The target is globin CTT-W from Chironomus thummi piger.

Target sequence: HCDKAPFIKASWNQVKHNEVDILYTVFKAYPEIQDRFPQFAGKDLEAIKETAEFAVHSTRIVSFMSEIVSLVGNPAVQSSIDLLLVKMANDHKARGVTKELFEKFNIAFMGYLKSHTTWDEKTENAWKVVGDEHHAIVYSILE

Starting binder sequence: MDPFDLLSPFQQYWVRRARALVEERSGGRLSEDDEALVADYVEDLAAGVRGEPKASPFFPRPR

Folding the sequences together gives this model.
């Protein structure tokens, strides 16, 4: 995916420091995801968005995504991407997190990307092709 | 050894991002509780460096 990586990295660089807004968008679209976090479950989303706890957790999520994005486009490190995805999927499976929750997360995340980046046909294609590949790994473990 | 010093430059960068966001929300000074939140993130990363179990980046363990 050498030719797709620049589009992924460019679009990601536009939003990677919107950590809080990204997690807010996910919780707003899918309150059942928010309810999986004991520290956030049942709380007013508009209030928790302003908390230190929300900021730290948003950063944890975005830092993992940033690590994956940093490796995209170099075939020599594909095994490193695969290892990160397999470990992440296994950790969540052990916690009882389902494929359906990950699909919902991805829907909200992609919606955020489309609305907050310079989104063109090449960018959409890049995220679809690379994303389908990564999701195939994750979803095969979660099922 | 300070757990922060075990972290890679990439991990240290994102810890600093978390700290900056916490400071922004606390009006520039971290409470004891805010410091504990950042310290928990650092320790989770350091545990991973040491090969120990660590918190999920997406969904935490049910309680």
């Amino acid at each position: 995916h050498c030719d797709k990586a620049p589009f992924i990295k460019a679009s990601w660089n536009q939003v990677k420091h919107n950590e809080v807004d990204i997690l807010y968008t996910v919780f707003k679209a899918y309150p059942e995801i928010q309810d999986r976090f004991p520290q956030f479950a049942g709380k007013d989303l508009e209030a928790i968005k302003e908390t230190a706890e929300f900021a730290v957790h948003s950063t944890r999520i975005v830092s993992f995504m940033s690590e994956i994005v940093s490796l995209v486009g170099n075939p020599a490190v594909q095994s490193s991407i695969d290892l990160l995805l397999v470990k992440m999927a296994n950790d969540h499976k052990a916690r009882g997190v389902t494929k359906e929750l990950f699909e919902k997360f991805n829907i909200a995340f992609m919606g955020y990307l489309k609305s907050h980046t310079t989104w063109d046909e090449k960018t959409e294609n890049a995220w679809k092709v690379v994303g389908d590949e990564h999701h195939a790994i994750v979803y095969s473990i979660l099922e | 050894m300070d757990p922060f010093d075990l972290l890679s430059p990439f991990q240290q960068y994102w810890v600093r991002r978390a700290r900056a966001l916490v400071e922004e929300r606390s009006g520039g000074r971290l409470s004891e509780d805010d410091e504990a939140l950042v310290a928990d993130y650092v320790e989770d990363l350091a545990a991973g460096v040491r090969g120990e179990p660590k918190a999920s980046p997406f969904f935490p363990r049910p309680r």

All structures and outcomes here are computed predictions, and none has been confirmed by experiment.

The first variant makes the change P57K in the binder's loop, where Pro57 rests against the target's Phe64 and His92. The score is essentially unchanged, so the starting sequence remains the working design. Lys57 keeps only the Phe64 contact, and neighboring Phe58 loses its backbone hydrogen bond to target His57. The proline ring appears dispensable.

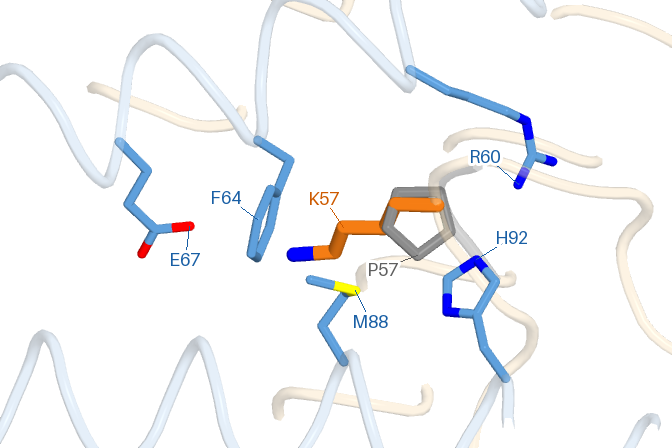
P57K near target Phe64 and His92, with the old side chain in gray, the new one in orange and target residues in blue. In every panel, a dashed line is a polar contact in that particular model; the text goes by what most predictions agree on, which may be fewer bonds.

K54N replaces a loop lysine that only grazes target Lys87. The change is computed to be favorable, and Asn54 enters the working design. It hydrogen bonds to Lys87, while binder Ser56 gains hydrogen bonds to target Asp91 and Arg95. A neutral amide probably suits this spot because it can accept a bond from a lysine that another lysine would repel.

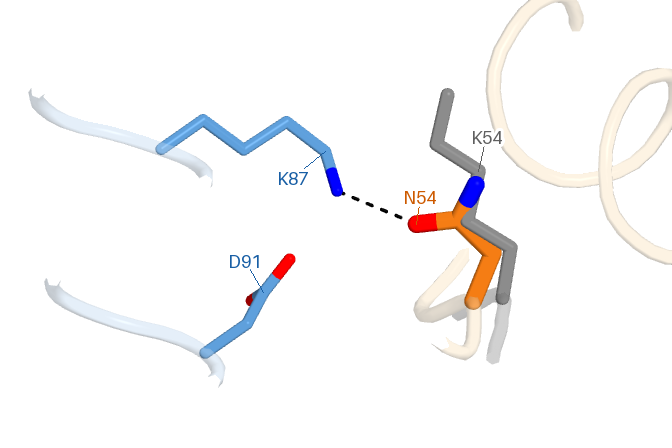
K54N beside target Lys87 and Asp91.

Next come F10K, D44E and F59L together. Binder Phe10 lies against target Ser66 and Glu67, and binder Asp44 forms a salt bridge with target Arg60. In the loop, Phe59 sits among the target's Ile33, His92, Val97, Leu101, Phe102 and Phe105. The variant ranks worse. Lys10 hydrogen bonds to target Ser70, Glu44 loses the salt bridge, and Leu59 reaches only target His92 and Arg95. Withdrawal from a largely hydrophobic pocket is a plausible cost, though the three effects cannot be separated.

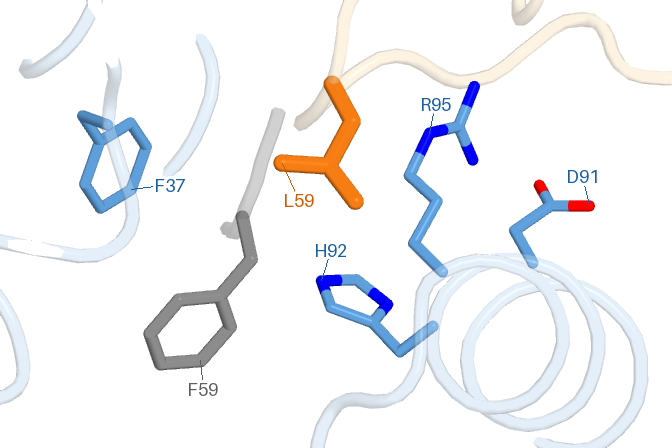
F59L near target Phe37, His92 and Arg95, with the old binder overlaid on the new pose.

R17K, L37M and N54D alter three separate regions. On the first helix, Arg17 bonds to the backbone of target His17 and pairs with target Glu19. On the second, Leu37 touches target Ala52 and Glu53, while the loop's Asn54 bonds to target Lys87. This set is predicted to destabilize the complex greatly. Met37 keeps the same partners, but Lys17 lacks the salt bridge and Asp54 has no lasting contact. Positive charge alone may not replace arginine's branched, multiply bonding tip.

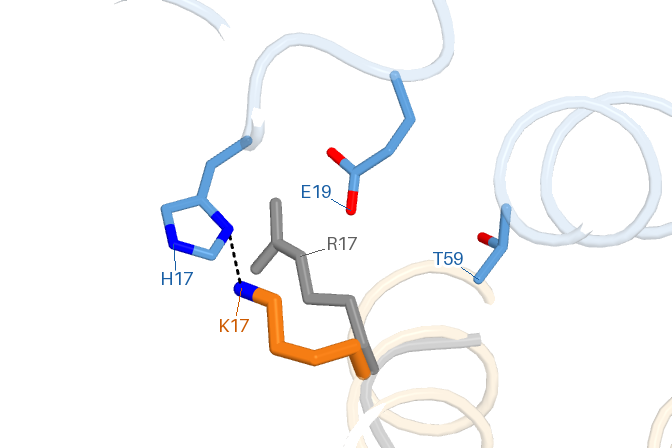
R17K with target His17, Glu19 and Thr59.

D34E lengthens a second-helix side chain that just brushes target Ala52. It ranks about level with the working design and is not kept. Glu34 is equally peripheral, which probably explains why the extra length matters so little.

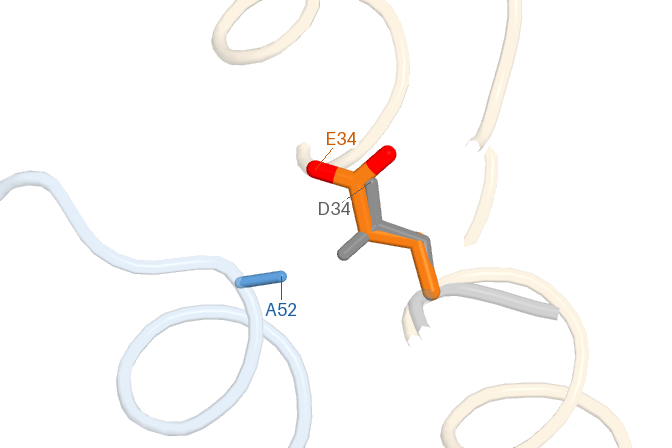
D34E beside target Ala52.

Another variant combines F10L, Y41W and S56N. Binder Phe10 covers target Ser66 and Glu67, binder Tyr41 touches target Val56 and Arg60 and bonds to Ser63, and binder Ser56 bonds to target Asp91 and Arg95. The result is inferior by the score. Leu10 retains only Glu67, Trp41 lies on target Thr59, Arg60 and Ser63, and Asn56 merely touches Asp91. The hydrogen bonds lost at positions 41 and 56 may both contribute.

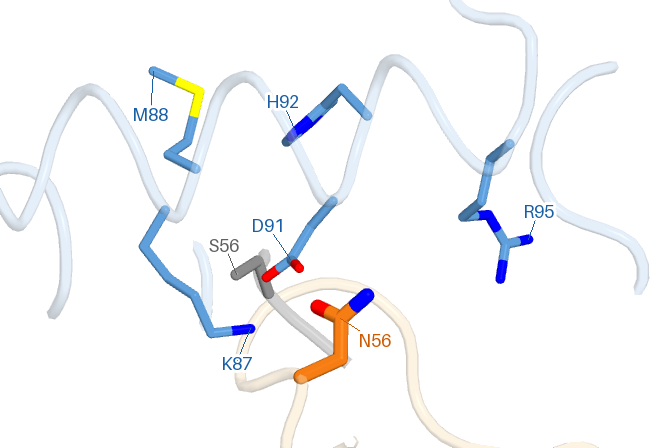
S56N among target Met88, Asp91 and Arg95.

Consider W14F, V22L and A55L. Binder Trp14 spans the target's His17, Glu19, Val62, Ser63 and Ser66, binder Val22 meets target Ala52, and the backbone of binder Ala55 bonds to target Arg60. Together the changes are expected to reduce affinity sharply. Phe14 touches only target Thr59, Ser63 and Ser66, and Leu55 loses the backbone bond, although Leu22 adds target Val56. The smaller ring probably cannot cover the surface that tryptophan does, but its effect is not isolated.

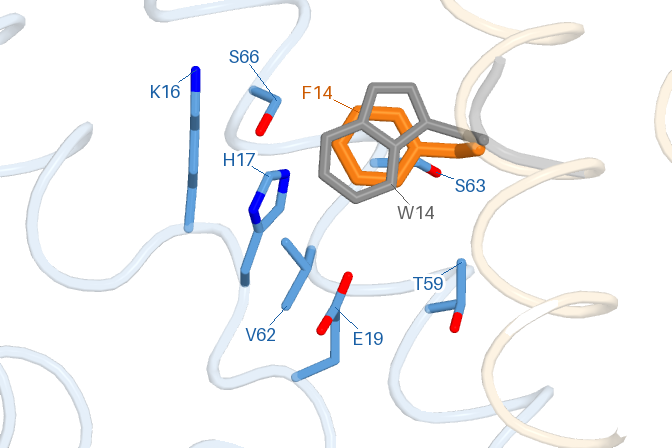
W14F with target His17, Glu19, Thr59, Val62, Ser63 and Ser66.

A18T, L21K and D44Q replace binder residues that contact target Thr59, Glu19 and Arg60, respectively. The combination is computed to be strongly unfavorable. Thr18 shifts to target Val56, Lys21 forms a salt bridge with Glu19, and Gln44 touches Arg60 without a charge to pair with it. Losing that pairing, or crowding the helix at position 18, may outweigh the new salt bridge.

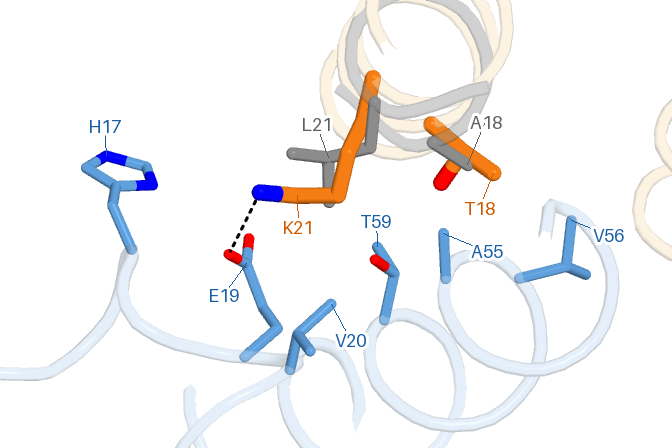
L21K and A18T near target Glu19, Ala55, Val56 and Thr59.

W14F, Y41F and F59L alter three binder aromatics: the tryptophan reaching target His17 and Glu19, the tyrosine bonded to target Ser63, and the phenylalanine in the hydrophobic pocket. This variant ranks far worse. Phe14 misses His17 and Glu19, Phe41 has no hydroxyl for Ser63, and Leu59 touches target Arg36, Arg95 and Val97 while leaving Leu101, Phe102 and Phe105. Reduced coverage at positions 14 and 59 again seems the likeliest cause.

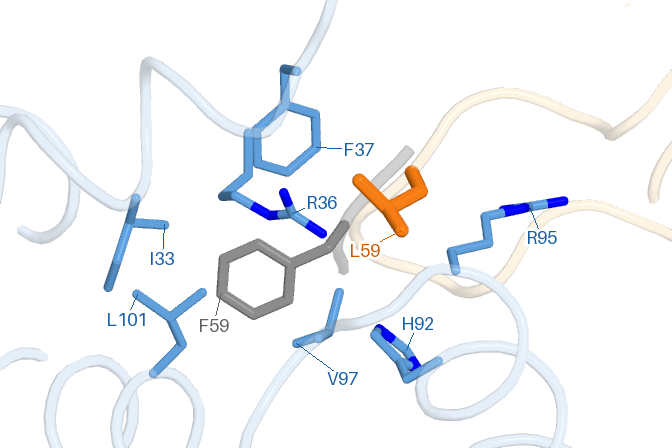
F59L among target Ile33, Arg36, Arg95, Val97 and Leu101.

With R17A, L21I and L37M, the residues replaced are the arginine bonded to target His17 and Glu19, a leucine also touching Glu19, and the leucine on target Ala52 and Glu53. By the score, the variant is markedly inferior. Ile21 adds target Ala55 and Met37 adds target Val56, but Ala17 scarcely reaches the target. The extra packing apparently cannot make up for arginine's polar bonds.

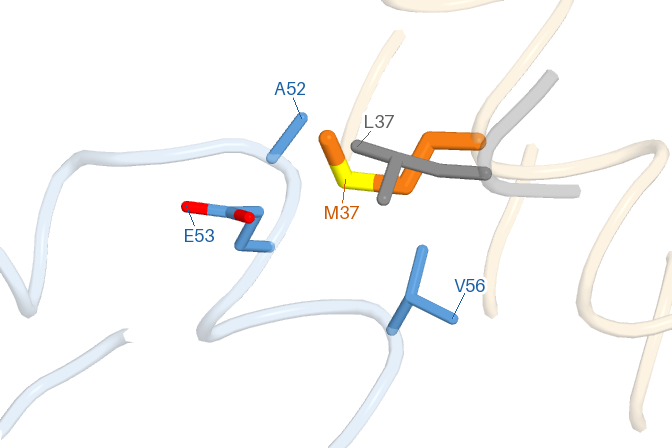
L37M with target Ala52, Glu53 and Val56.

F10W, R25A and F59H change the ring on target Ser66 and Glu67, the arginine lying along target Val20, Glu50 and Ala55, and the pocket phenylalanine. They are predicted to destabilize the complex. Trp10 gains target Ser70, Ala25 makes little contact, and His59 bonds to target His92 but loses the hydrophobic partners. Histidine may be too polar for the pocket, though shortening residue 25 could also matter.

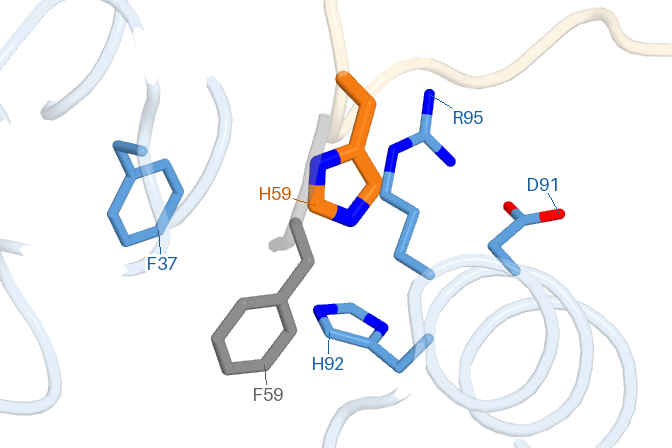
F59H near target Phe37, His92 and Arg95, with the old binder superimposed on the new pose.

Now take Y41F, S56F and P57K. Binder Tyr41 bonds to target Ser63, binder Ser56 lies against target Met88 and Asp91, and binder Pro57 touches target Arg60, Ile61 and Phe64. The variant is expected to enhance affinity, and all three changes join the working design. Phe56 spreads across target Phe64, Lys87, Met88 and Asp91, with its backbone bonding to Asp91 and Arg95. Phe41 trades the Ser63 bond for contact with target Thr59, and Lys57 hardly engages. Binder Asn54 also switches from Lys87 to Asp91 and Arg95. The new ring at 56, against nonpolar Phe64 and Met88, is a plausible source of the gain, but no variant tests it alone.

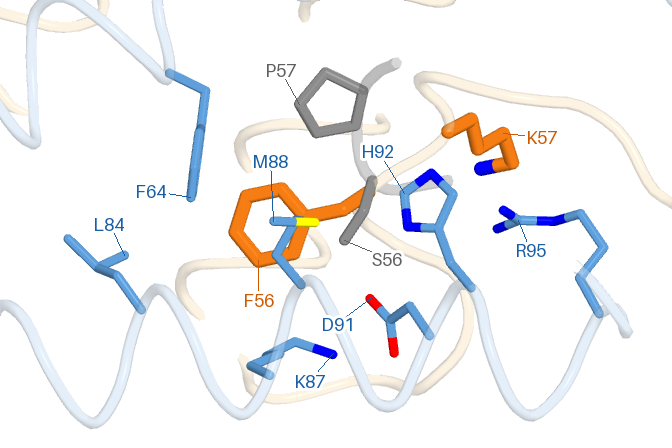
S56F and P57K with target Phe64, Lys87, Met88, Asp91 and Arg95.

F10M, R25M and F41P all fall in the binder's helices. Phe10 contacts target Ser66 and Glu67, Arg25 bonds to the backbone of target Lys49, and Phe41 covers target Val56, Thr59 and Arg60. The set is computed to be highly unfavorable. The binder shifts on the target. Both methionines still make contact, but the Lys49 bond is gone and Pro41 misses Thr59. Proline lacks the backbone amide hydrogen a helix uses, so it may distort the second helix.

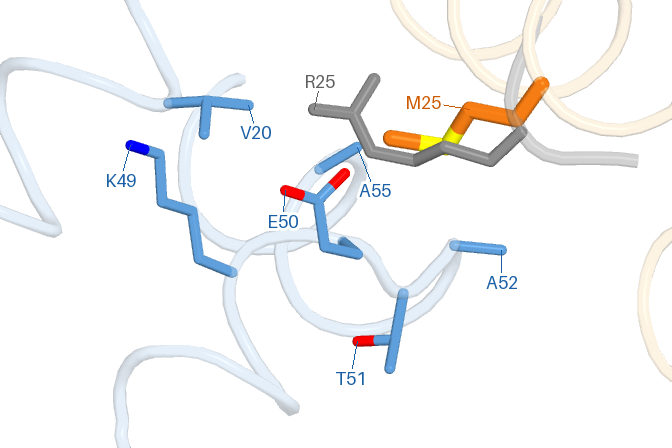
R25M near target Lys49, Glu50, Thr51 and Ala52.

A18E, L21V and E52D replace the alanine facing target Thr59, the leucine on target Glu19, and a loop glutamate whose backbone bonds to target Lys87. The variant ranks much worse. Its placement on the target is too uncertain for new contacts to be read. One possibility is that a long, charged side chain does not fit where Ala18 sits.

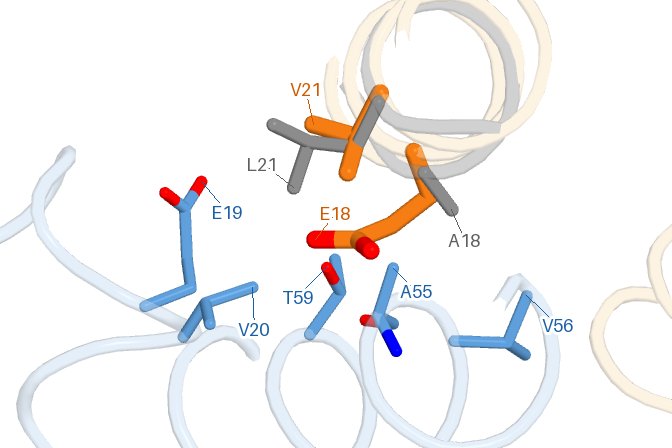
A18E and L21V near target Glu19, Val56 and Thr59, with the variant overlaid on the earlier design's pose.

In G48A, F56N and K57P, binder Gly48 and Lys57 have only glancing contacts, while Phe56 covers the patch around target Phe64 and Met88. The changes are expected to reduce affinity substantially. Ala48 has no persistent partner, the backbone of Pro57 bonds to target Arg60, and Asn56 touches only target Asp91. Since proline and lysine scored alike at 57 earlier, loss of the ring at 56 is the leading suspect.

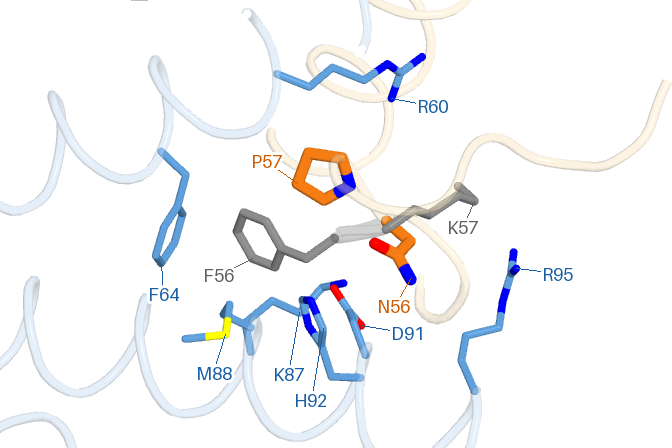
F56N and K57P with target Arg60, Phe64, Met88 and Asp91.

P60A acts alone on a loop proline that lies against target Arg36 and Phe37. It is inferior by the score. Ala60 keeps only Phe37, and binder Phe59 loses its backbone bond to target Arg95. This proline probably supplies both contact surface and a backbone restraint that positions its neighbor.

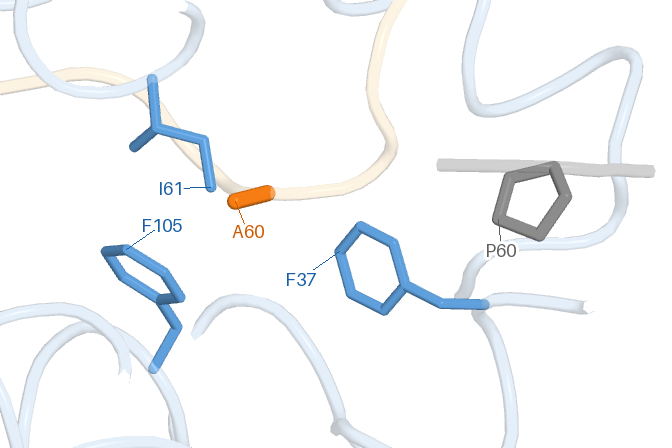
P60A near target Phe37, Ile61 and Phe105, with the old binder laid over the new pose.

N54E revisits the loop asparagine, which now bonds to target Asp91 through its backbone and to target Arg95 through its side chain. The change is computed to be neutral, so Asn54 stays. Glu54 makes backbone bonds to both residues and a salt bridge with Arg95. The benefit of that pairing may be offset by the nearby negative Asp91 or by the cost of shedding water.

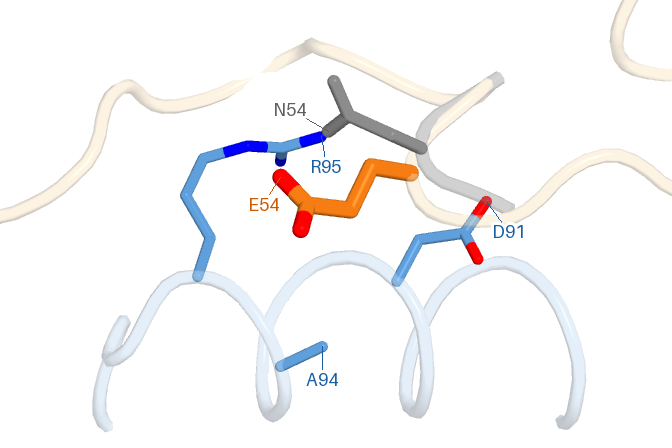
N54E with target Asp91, Ala94 and Arg95.

N54Y puts an aromatic ring in place of the same asparagine, the partner of target Asp91 and Arg95. It is predicted to destabilize the complex severely. Tyr54 only skims those residues, and binder Phe56 loses both its packing and its backbone bond with Asp91. The bulky ring probably disturbs a stretch of loop that accommodates asparagine or glutamate.

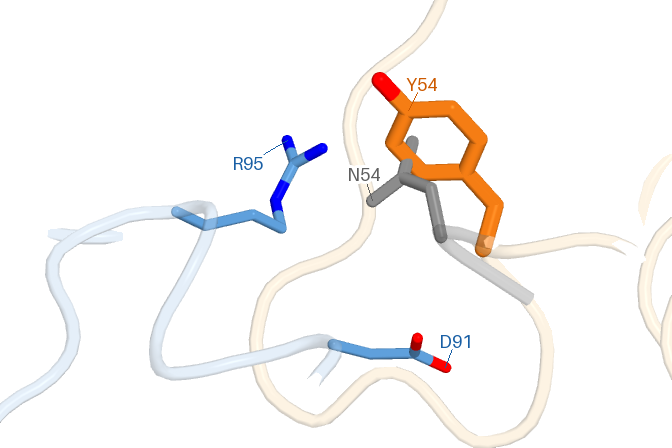
N54Y beside target Asp91 and Arg95.

A18K, F58M and R61E come as a group. Binder Ala18 faces target Thr59, binder Arg61 touches target Arg95, and binder Phe58 nestles among target Arg60, Ile61, Phe64, Met88 and His92. The variant is far inferior by the score. No reliable arrangement of the complex emerges, so contacts cannot explain the result. Crowding at 18 and loss of the ring at 58 are both reasonable guesses.

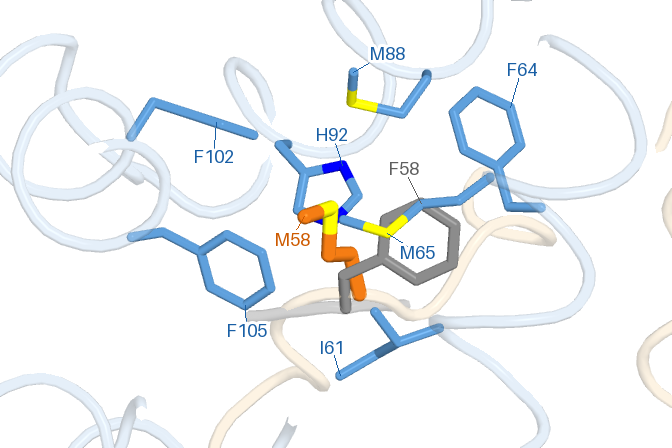
F58M among target Ile61, Phe64, Met88 and His92.

The best design overall carries Y41F, K54N, S56F and P57K. It ranks far better than the start, and its interface is predicted with confidence.

Final binder sequence: MDPFDLLSPFQQYWVRRARALVEERSGGRLSEDDEALVADFVEDLAAGVRGEPNAFKFFPRPR

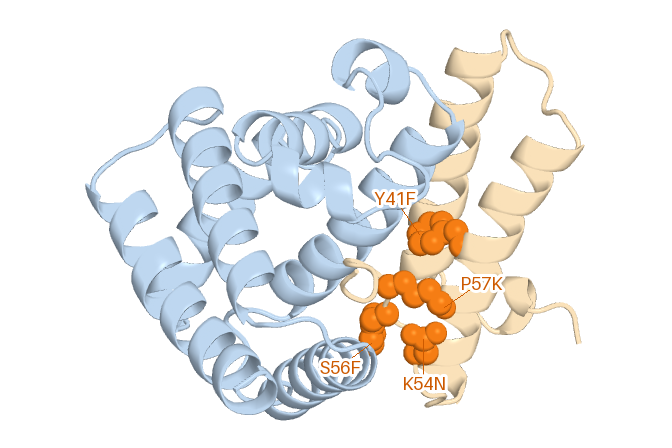
The whole final complex, with the target in pale blue, the binder in pale orange and side chains that differ from the start as orange spheres.

Against this target, the predictions favor a binder loop that presents three phenylalanines: Phe56 on target Phe64 and Met88, Phe58 against target Ile61 and His92, and Phe59 in the pocket lined by target Val97, Leu101, Phe102 and Phe105. The loop's backbone adds hydrogen bonds to target Asp91, His92 and Arg95. Single changes give the clearest guidance, favoring proline at binder position 60 and asparagine or glutamate at 54, where lysine and tyrosine fare worse. Position 57 accepts proline or lysine, and 34 accepts either acidic residue.

On the binder's helices, the predictions favor a broad Trp14, Arg17 paired with target Glu19, a small Ala18, a long Arg25 and Asp44 paired with target Arg60, along with phenylalanines at 10 and 41. These preferences, like those for the loop rings, come from grouped changes and are less certain. With that caution, the things to avoid are smaller or polar replacements for the loop phenylalanines, shorter side chains at 14 and 17, added bulk at 18, and proline within the second helix.